# Mutating a minibinder against a DUF192 protein

The target, a DUF192 domain-containing protein from Halovenus carboxidivorans: MSAPPLVLLDTGGYEETTVTVRSTNGTELGTVDVRIADTQTKRVIGLSRTDRLAANSGMLFVHETGGSKSYVMRNMSFAIDIIFIDGDGTITEVTTAQPPPDDEPPYTGIGQYVLEVPAGWAAERGVEPGDRVEIPDSVRAP

The starting design, a 77-residue minibinder: MAISIDKKMDKWSEEELKELIKELKEEVDPEELVELLVVRAKHMDNPEELARRFARILMEVFGDPELVEEFMDEVRR

Predicted starting complex, target first:
């Protein structure tokens, strides 16, 4: 509790949930506790105010429509996995994004949801494109 | 950490851009707000076009010419 990032005290604007990732065979590969970025402002802010992620914590970006989504690593001190998810909950791409020098190109993928977790989370659990993310109905895009 | 870039932000209405900037003003300090807008402008095909729209709104919302000049300088850097 001592000296937590101020962002934890400012979570009143973020709802939280847990998402589950499953293989195509239905095997549970892992779970992650996420803050939900479901407005333009929350998606614009992203994790820019976050100093660190706990091992099974992340952010779930919820977009109104599917298609190409782009993400940049600005002012970052640690790597993350970026997991792109289509509207059906199917993972389309998994990539690891490193903290860049300035002016790095965006990480782009196809999806309606994007899950950001600590780097290595996906590889450690065998998470691959084609796997499924269970997204609670309360979070799903209209 | 990663932040979302909407490559079609240049198609947003003036009201949508203004609402975003007003909400950011409530959540982040002006320096961070400028940085977030600079990133968006630079990732457009025509950064100057979106930047001028942002600059107009920044002046309206903050009333601070030096903030606006800093923003434009960063976009052009």
């Amino acid at each position: 509790m001592s000296a937590p990032p101020l962002v934890l005290l400012d979570t009143g604007g973020y709802e939280e949930t847990t998402v589950t990732v499953r293989s195509t065979n239905g095997t549970e590969l892992g779970t992650v506790d996420v803050r939900i970025a479901d407005t333009q402002t929350k998606r614009v802010i992203g994790l820019s105010r976050t100093d660190r992620l706990a091992a099974n914590s992340g952010m779930l970006f919820v977009h109104e429509t599917g298609g190409s989504k782009s993400y940049v690593m600005r002012n970052m001190s640690f790597a993350i996995d970026i997991i792109f998810i289509d509207g059906d909950g199917t993972i389309t791409e998994v990539t690891t994004a490193q903290p860049p020098p300035d002016d790095e190109p965006p990480y782009t993928g196809i999806g309606q949801y994007v899950l950001e977790v600590p780097a290595g989370w996906a590889a450690e659990r065998g998470v691959e494109p084609g796997d499924r993310v269970e997204i609670p109905d309360s979070v799903r895009a209209p | 950490m990663a932040i979302s870039i909407d490559k079609k932000m240049d198609k947003w209405s003036e009201e949508e851009l203004k609402e975003l900037i007003k909400e950011l003003k409530e959540e982040v300090d002006p320096e961070e707000l400028v940085e977030l807008l600079v990133v968006r402008a630079k990732h457009m095909d025509n950064p100057e076009e979106l930047a001028r729209r942002f600059a107009r709104i920044l002046m309206e919302v903050f009333g601070d010419p030096e903030l606006v000049e800093e923003f434009m300088d960063e976009v052009r850097r």

The site includes a target helix (Gln40 to Ile45), the following loop (Gly46 to Arg49) and a strand (Ser70 to Arg74). The binder's N-terminal segment pairs with that strand, while its first two helices lie against the target's helix. All structures and binding effects here are inferred by computation, not observed. Every mutation is in the binder, and each candidate is built on and compared with the best design so far.

## E27D and L36Y

Glu27 packs on target Ile45 and hydrogen-bonds through its backbone to target Arg49, while Leu36 rests on target Val44. What happens when the first shrinks and the second becomes aromatic?

The calculation disfavors the pair and finds no reliable pose. Aspartate may reach Ile45 poorly, or tyrosine may crowd Val44.

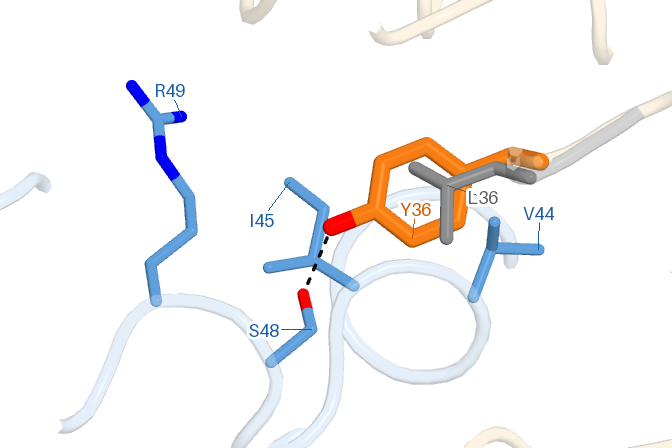
L36Y near target Val44, Ile45, Ser48 and Arg49, with the old side chain gray, the new one orange and target residues blue. The close-ups each come from a single predicted structure, whose polar contacts are dashed; the text follows the consensus of the predictions, so the two can differ.

## K22R, E27M and H43N

Lys22 has no steady contact, Glu27 lies on target Ile45, and His43 touches target Val72 and Pro106. How do arginine, methionine and asparagine fare?

The predicted effect is neutral, and the mutations are not kept. The pose is too uncertain to show whether they offset one another.

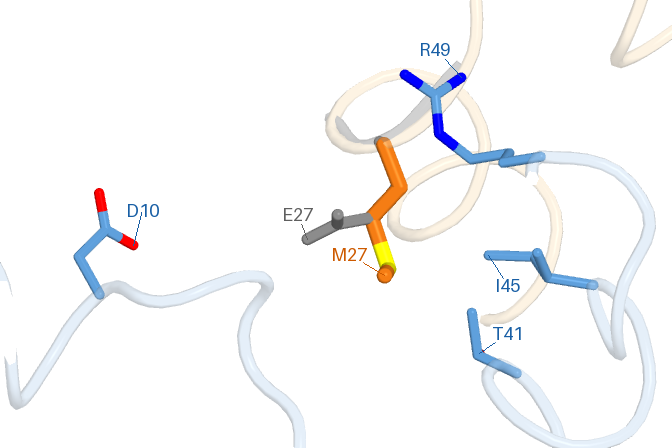
E27M with target Thr41, Ile45 and Arg49.

## K7R, L20A and R40S

Lys7 grazes target Ser70 and Pro106, and Leu20 packs on target Thr41 and Val44. Arg40 touches that valine and hydrogen-bonds to its backbone. What follows from swapping one base and shortening two side chains?

This candidate is disfavored by the calculation. Its placement is uncertain, but alanine and serine probably leave Val44 less covered.

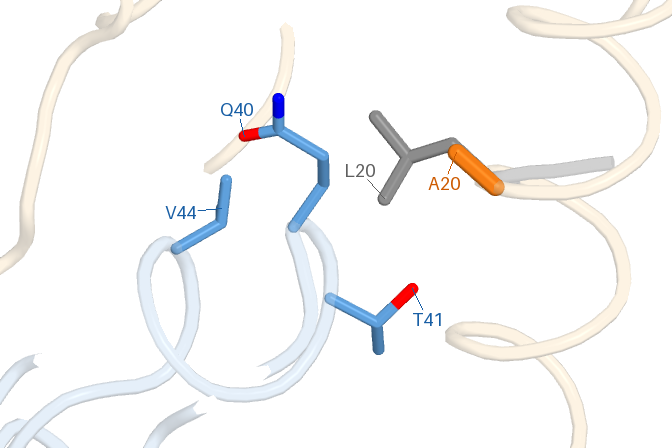
L20A with target Gln40, Thr41 and Val44.

## I5N and L24I

Ile5 packs on target Ser70 and Val72 and shares a backbone hydrogen bond with the serine. Leu24 covers target Thr41, Val44 and Ile45. What do a polar residue and a leucine isomer do here?

The calculation sees little difference, so neither is adopted. The pose shifts: Asn5 hydrogen-bonds to target Gln40, and Ile24 loses Ile45. Binder Ile3 and Ser4 give up their backbone bonds to the target, while binder Met1 gains one to Val72, perhaps compensating.

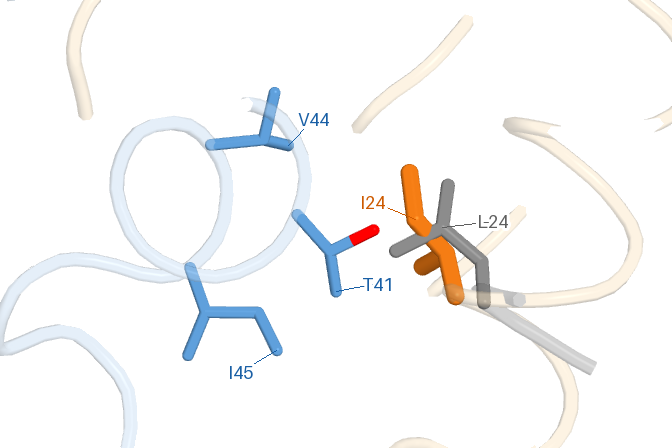
L24I with target Thr41, Val44 and Ile45.

## M1F and I3M

Met1 touches target Leu47 and Met76. Ile3 packs on target Ser48 and Val72, pairing backbones with the latter. Does exchanging these for other nonpolar residues matter?

The predicted result is essentially unchanged, and the starting design stays. Retained hydrophobic character may explain this, though no dependable pose supports the idea.

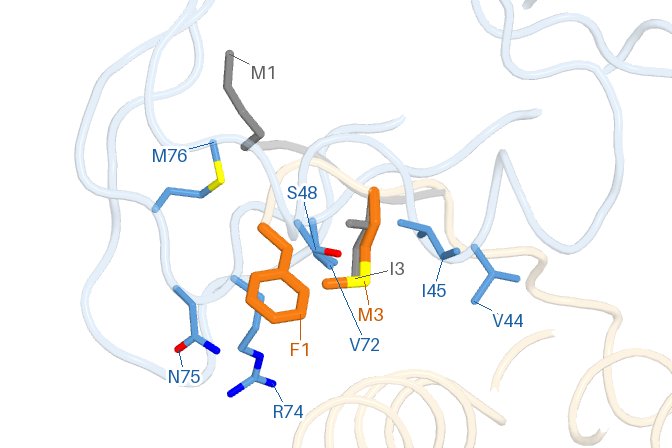
M1F and I3M laid onto the earlier design's pose, near target Val44, Ser48, Val72 and Met76.

## S4T, L24S and E27R

Ser4 pairs backbones with target Arg43 and nestles against it and target Phe61 and Tyr71. Leu24 and Glu27 both touch target Ile45. What comes of threonine, serine and arginine at these positions?

The predicted effect is negative, with no clear pose. Threonine may crowd Ser4's niche, Ser24 offers less nonpolar surface, and Arg27 could repel target Arg49.

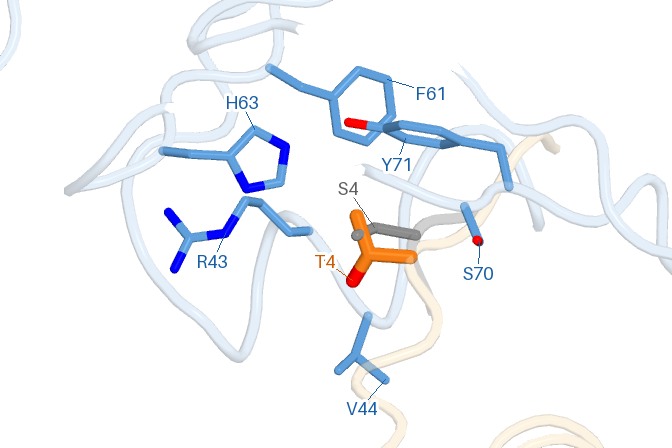
S4T with target Arg43, Phe61, Ser70 and Tyr71.

## L20A, E35T and R40T

Leu20 and Arg40 both lie on target Val44, and Glu35 hydrogen-bonds to target Asn75. How does shortening all three turn out?

The calculation disfavors it and cannot settle on a pose. Lost packing around Val44 is again plausible, and threonine is also less suited to helices than the residues it replaces.

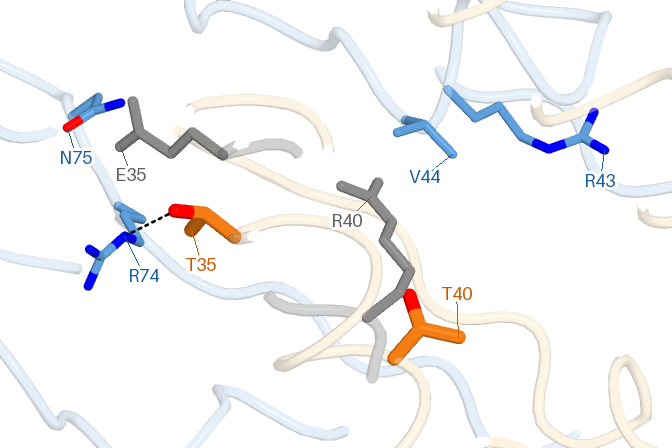
E35T and R40T with target Arg43, Val44, Arg74 and Asn75.

## I5F, E27A and V28L

Ile5 sits on the target's strand, Glu27 on target Ile45, and Val28 on target Ile45 and Arg49. What is the effect of enlarging two residues and trimming the other?

It is predicted to be negative. With no trustworthy pose, crowding by phenylalanine or leucine and reduced packing by alanine all remain possible.

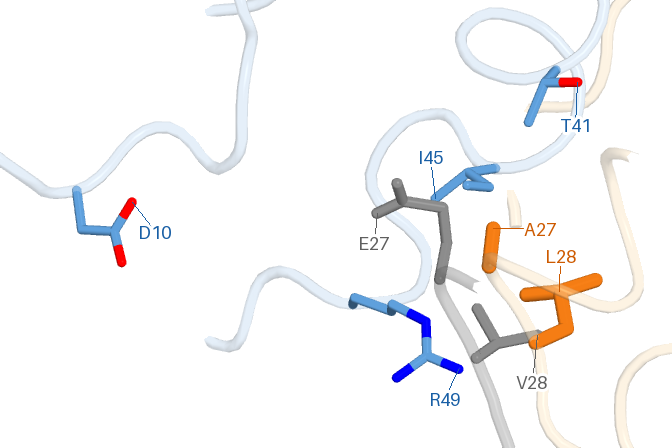
E27A and V28L with target Thr41, Ile45 and Arg49.

## I5L, E27K and E32Q

Ile5 packs on target Ser70 and Val72, Glu27 adjoins target Arg49, and Glu32 hydrogen-bonds to target Ser48. What if the isoleucine is reshaped and both acids are replaced?

The combination is disfavored by the calculation, and its pose is unresolved. Removing two negative charges and adding a positive one near Arg49 may be the cost.

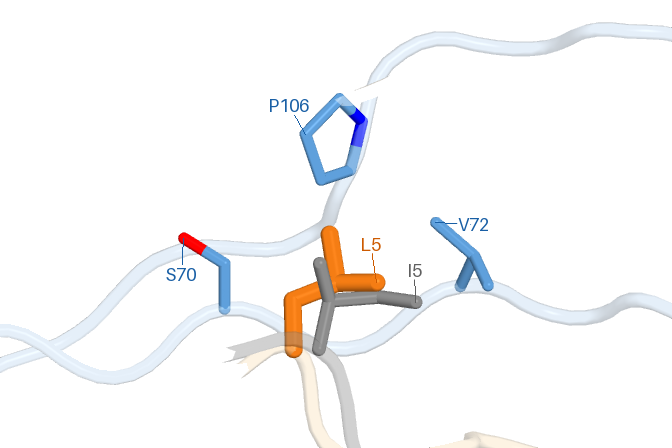
I5L with target Ser70, Val72 and Pro106.

## R40L and M44S

Arg40 packs on target Val44 and hydrogen-bonds to its backbone, while binder Met44 has no steady contact. How do leucine and serine compare?

The calculation favors them, making this the best design so far. Leu40 keeps the packing without the hydrogen bond, and Ser44 stays clear of the target. Binder Val39 gains packing on target Val72 as binder Ile3 loses it, and binder Val28 leaves target Arg49. Leucine plausibly suits the nonpolar Val44 better than a charged residue does, with bulk that serine and threonine lack, but its effect cannot be separated from that of M44S.

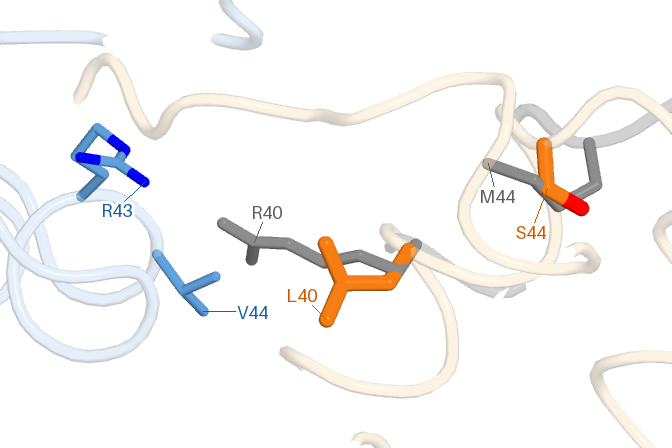
R40L and M44S with target Arg43 and Val44.

## I5V, E35Q and V39Y

Ile5 lies along the target's strand, Glu35 bonds to target Asn75, and Val39 packs on target Val72 and Arg74. What do two modest swaps and a large ring produce?

The predicted effect is strongly negative, and no convincing pose emerges. Tyrosine may not fit where valine meets the strand, although the other mutations could contribute.

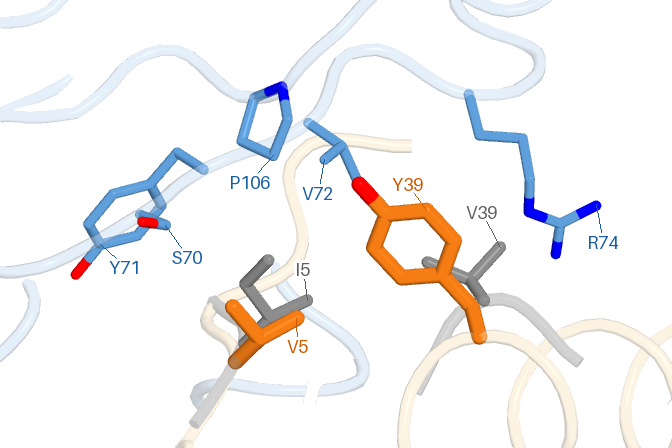
I5V and V39Y with target Ser70, Val72, Arg74 and Pro106.

## E23F and E27W

Glu23 packs on and hydrogen-bonds to target Thr41, and Glu27 touches target Ile45. How are two aromatic residues received?

They are heavily disfavored by the calculation, which gives no firm placement. Phenylalanine cannot keep the side-chain hydrogen bond, and both rings may be too bulky against the target's helix.

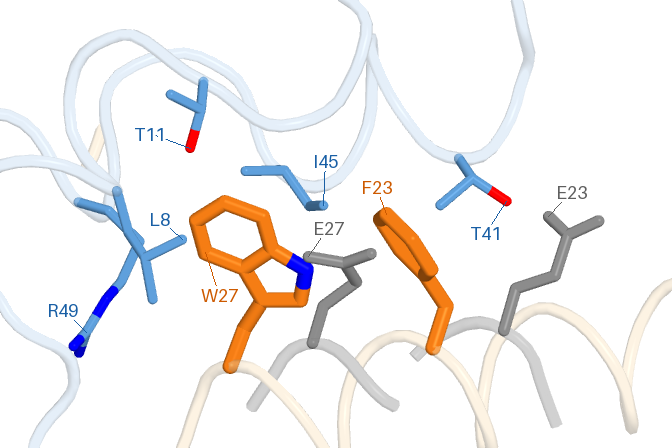
E23F and E27W with target Thr41, Ile45 and Arg49.

## E23Q and E32D

Glu23 bonds to target Thr41, while Glu32 now only brushes target Ser48 and Arg49. What happens if one loses its charge and the other a methylene group?

The calculation is indifferent, and the pair is set aside. Gln23 preserves both packing and hydrogen bond, suggesting that this contact needs no charge. Asp32 has no steady contact, but there was little to lose.

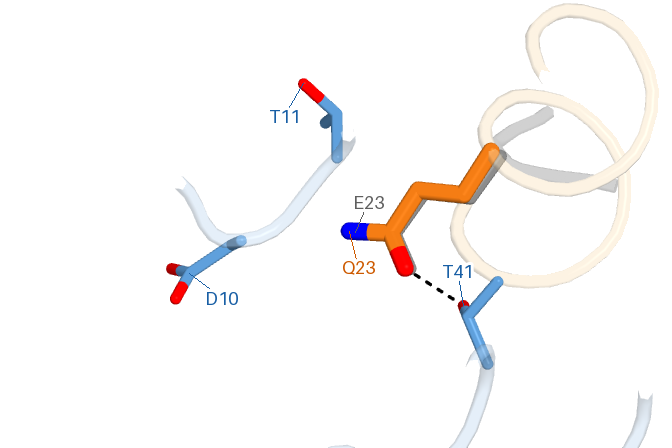
E23Q with target Asp10, Thr11 and Thr41.

## S4D, E32K and E35K

Ser4 fits against target Arg43 and Tyr71, Glu32 skims target Ser48 and Arg49, and Glu35 bonds to target Asn75. What does adding one charge and reversing two do?

The calculation strongly disfavors this candidate, leaving its pose uncertain. The lysines may repel target Arg49 and Arg74, and aspartate may be costly to bury in serine's place.

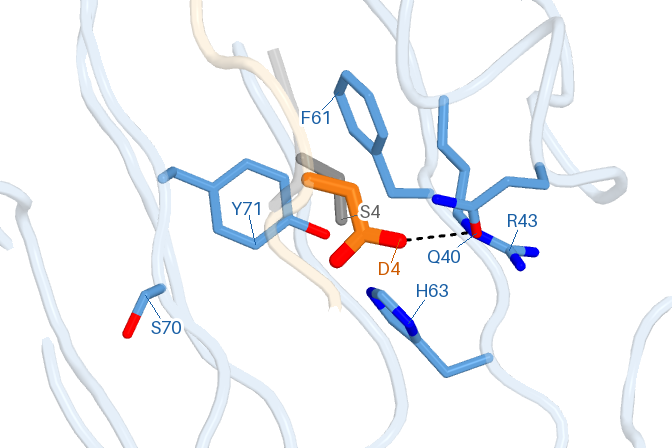
S4D with target Arg43, Phe61, His63 and Tyr71.

## L24I and E35D

Leu24 packs on target Val44 and Ile45, and Glu35 reaches target Asn75. How do their close chemical relatives perform?

The predicted effect is negligible, so the best design so far stands. Ile24 only grazes target Thr41 and Val44, and Asp35 only grazes target Arg74 and Asn75. Binder Val28 regains target Arg49, which may offset these looser contacts.

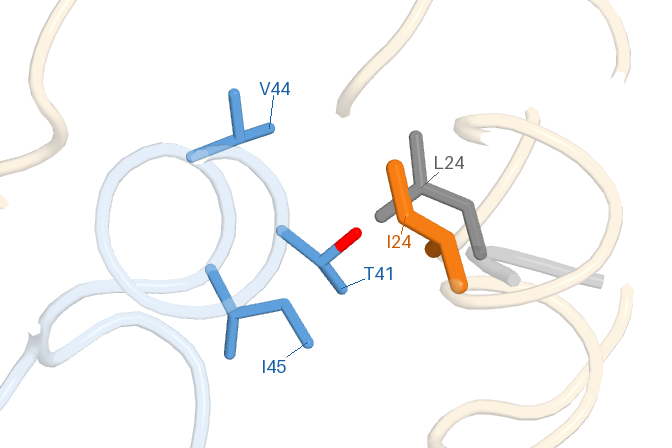
L24I with target Thr41, Val44 and Ile45.

## D29S and E49R

Neither Asp29, in a binder loop, nor Glu49, in the binder's third helix, steadily touches the target. Does altering their charges register?

The calculation shows no real preference, and both are dropped. The new residues also lack steady contacts, which probably explains the result.

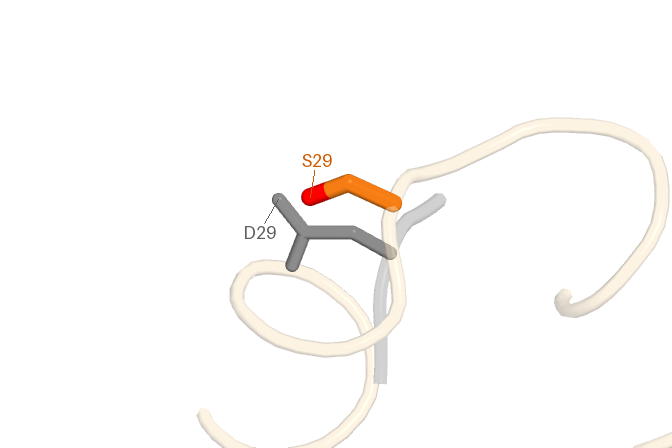
D29S, with no target residue close enough to be drawn.

## L20I and L36G

Leu20 now packs on target Thr41, and Leu36 on target Val44. What results from isoleucine and glycine?

A large negative effect is predicted, without a credible pose. Glycine removes a side chain from Val44 and tends to destabilize helices, while isoleucine's earlier branching may also fit poorly.

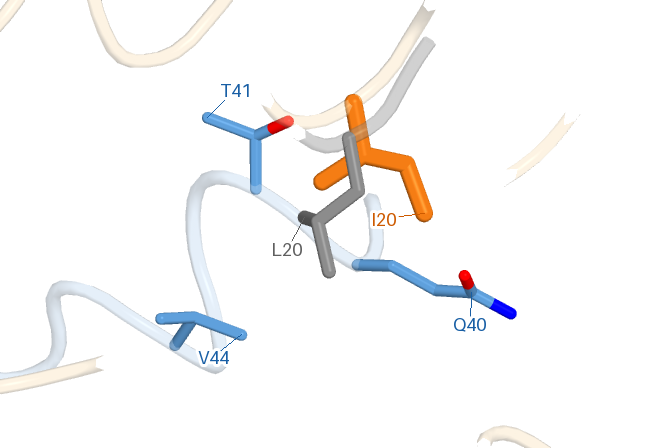
L20I with target Gln40, Thr41 and Val44.

## I3L, S4I and E32P

Ile3 packs on target Val44, and Ile3 and Ser4 pair backbones with target Val72 and Arg43, respectively. Glu32 lightly touches the target's loop. How do leucine, isoleucine and proline do?

This set is sharply disfavored by the calculation, and its binding mode is unclear. Isoleucine may overfill the space at position 4, and proline could distort the binder's second helix.

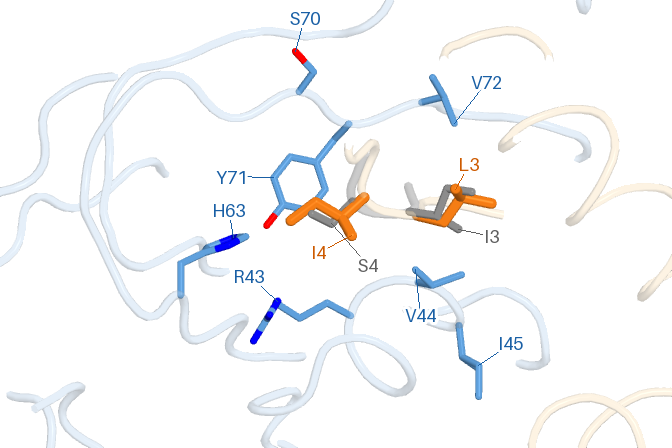
I3L and S4I with target Arg43, Val44, Tyr71 and Val72.

## E27M, E32L and H43N

Glu27 lies on target Ile45, Glu32 just reaches target Ser48 and Arg49, and His43 packs on target Val72 and Pro106. What do two nonpolar residues and a smaller polar one bring?

The predicted effect is strongly positive, and all three are carried forward. Met27 keeps the Ile45 packing and the backbone bond to Arg49, Leu32 packs on Ser48 and Arg49, and Asn43 makes only slight contact. Binder Ala2 gains target Leu47 and Met76, binder Met1 loses Met76, and binder Val28 returns to Arg49.

Methionine and leucine probably make better neighbors for Ile45 and the nonpolar stem of Arg49. E27M and H43N were neutral earlier alongside K22R, which hints at a role for E32L, but that candidate also lacked R40L and M44S, so no single mutation can take the credit.

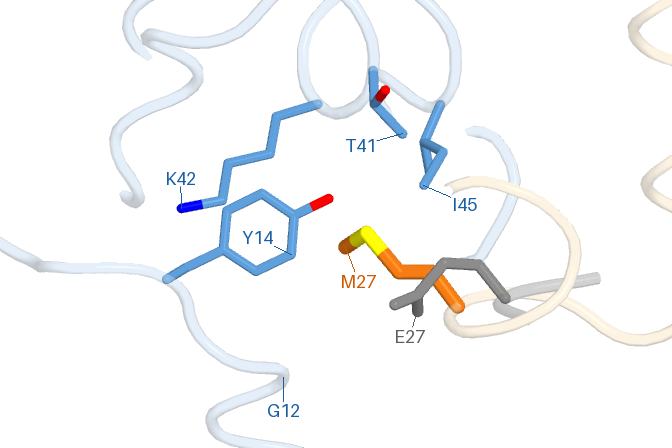
E27M with target Tyr14, Thr41, Lys42 and Ile45.

## The resulting design

The best design overall carries E27M, E32L, R40L, H43N and M44S: MAISIDKKMDKWSEEELKELIKELKEMVDPELLVELLVVLAKNSDNPEELARRFARILMEVFGDPELVEEFMDEVRR

The calculation strongly favors it over the start and models its interface with confidence.

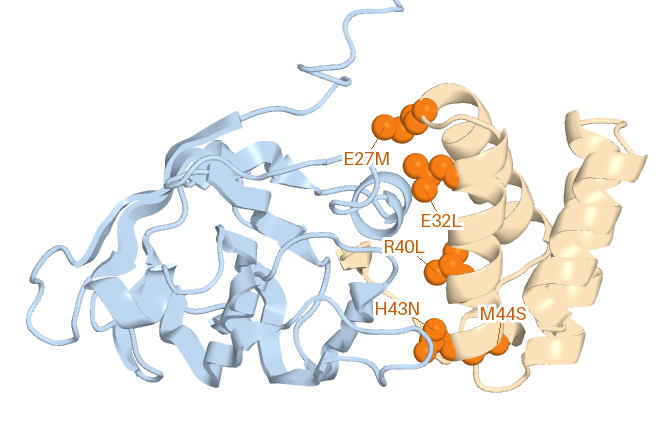
The whole final complex, with the target pale blue, the binder pale orange and side chains that differ from the start as orange spheres.

## What this target wants from a binder

The predictions favor an N-terminal segment anchored by backbone hydrogen bonds, joining binder residues 1 through 5 to target Arg74, Leu47, Val72, Arg43 and Ser70, respectively. Nonpolar side chains suit positions 3 and 5, and a small serine suits position 4.

They also favor aliphatic cover for target Val44 and Ile45, supplied by binder Leu20, Leu24, Met27, Val28, Leu36 and Leu40. Binder Leu32 extends this surface to target Ser48 and Arg49, and a compact Val39 meets the target's strand. Position 23 suits a hydrogen-bonding partner for target Thr41, either glutamate or glutamine.

The disfavored candidates suggest avoiding very small residues at positions 20, 24, 36 and 40, aromatic rings at 5, 23, 27, 36 and 39, anything larger than serine at 4, and proline at 32. Positive charge near target Arg49 and Arg74 also looks costly, and binder Lys42 still sits close to the latter. These cautions are tentative, because every candidate combines several mutations.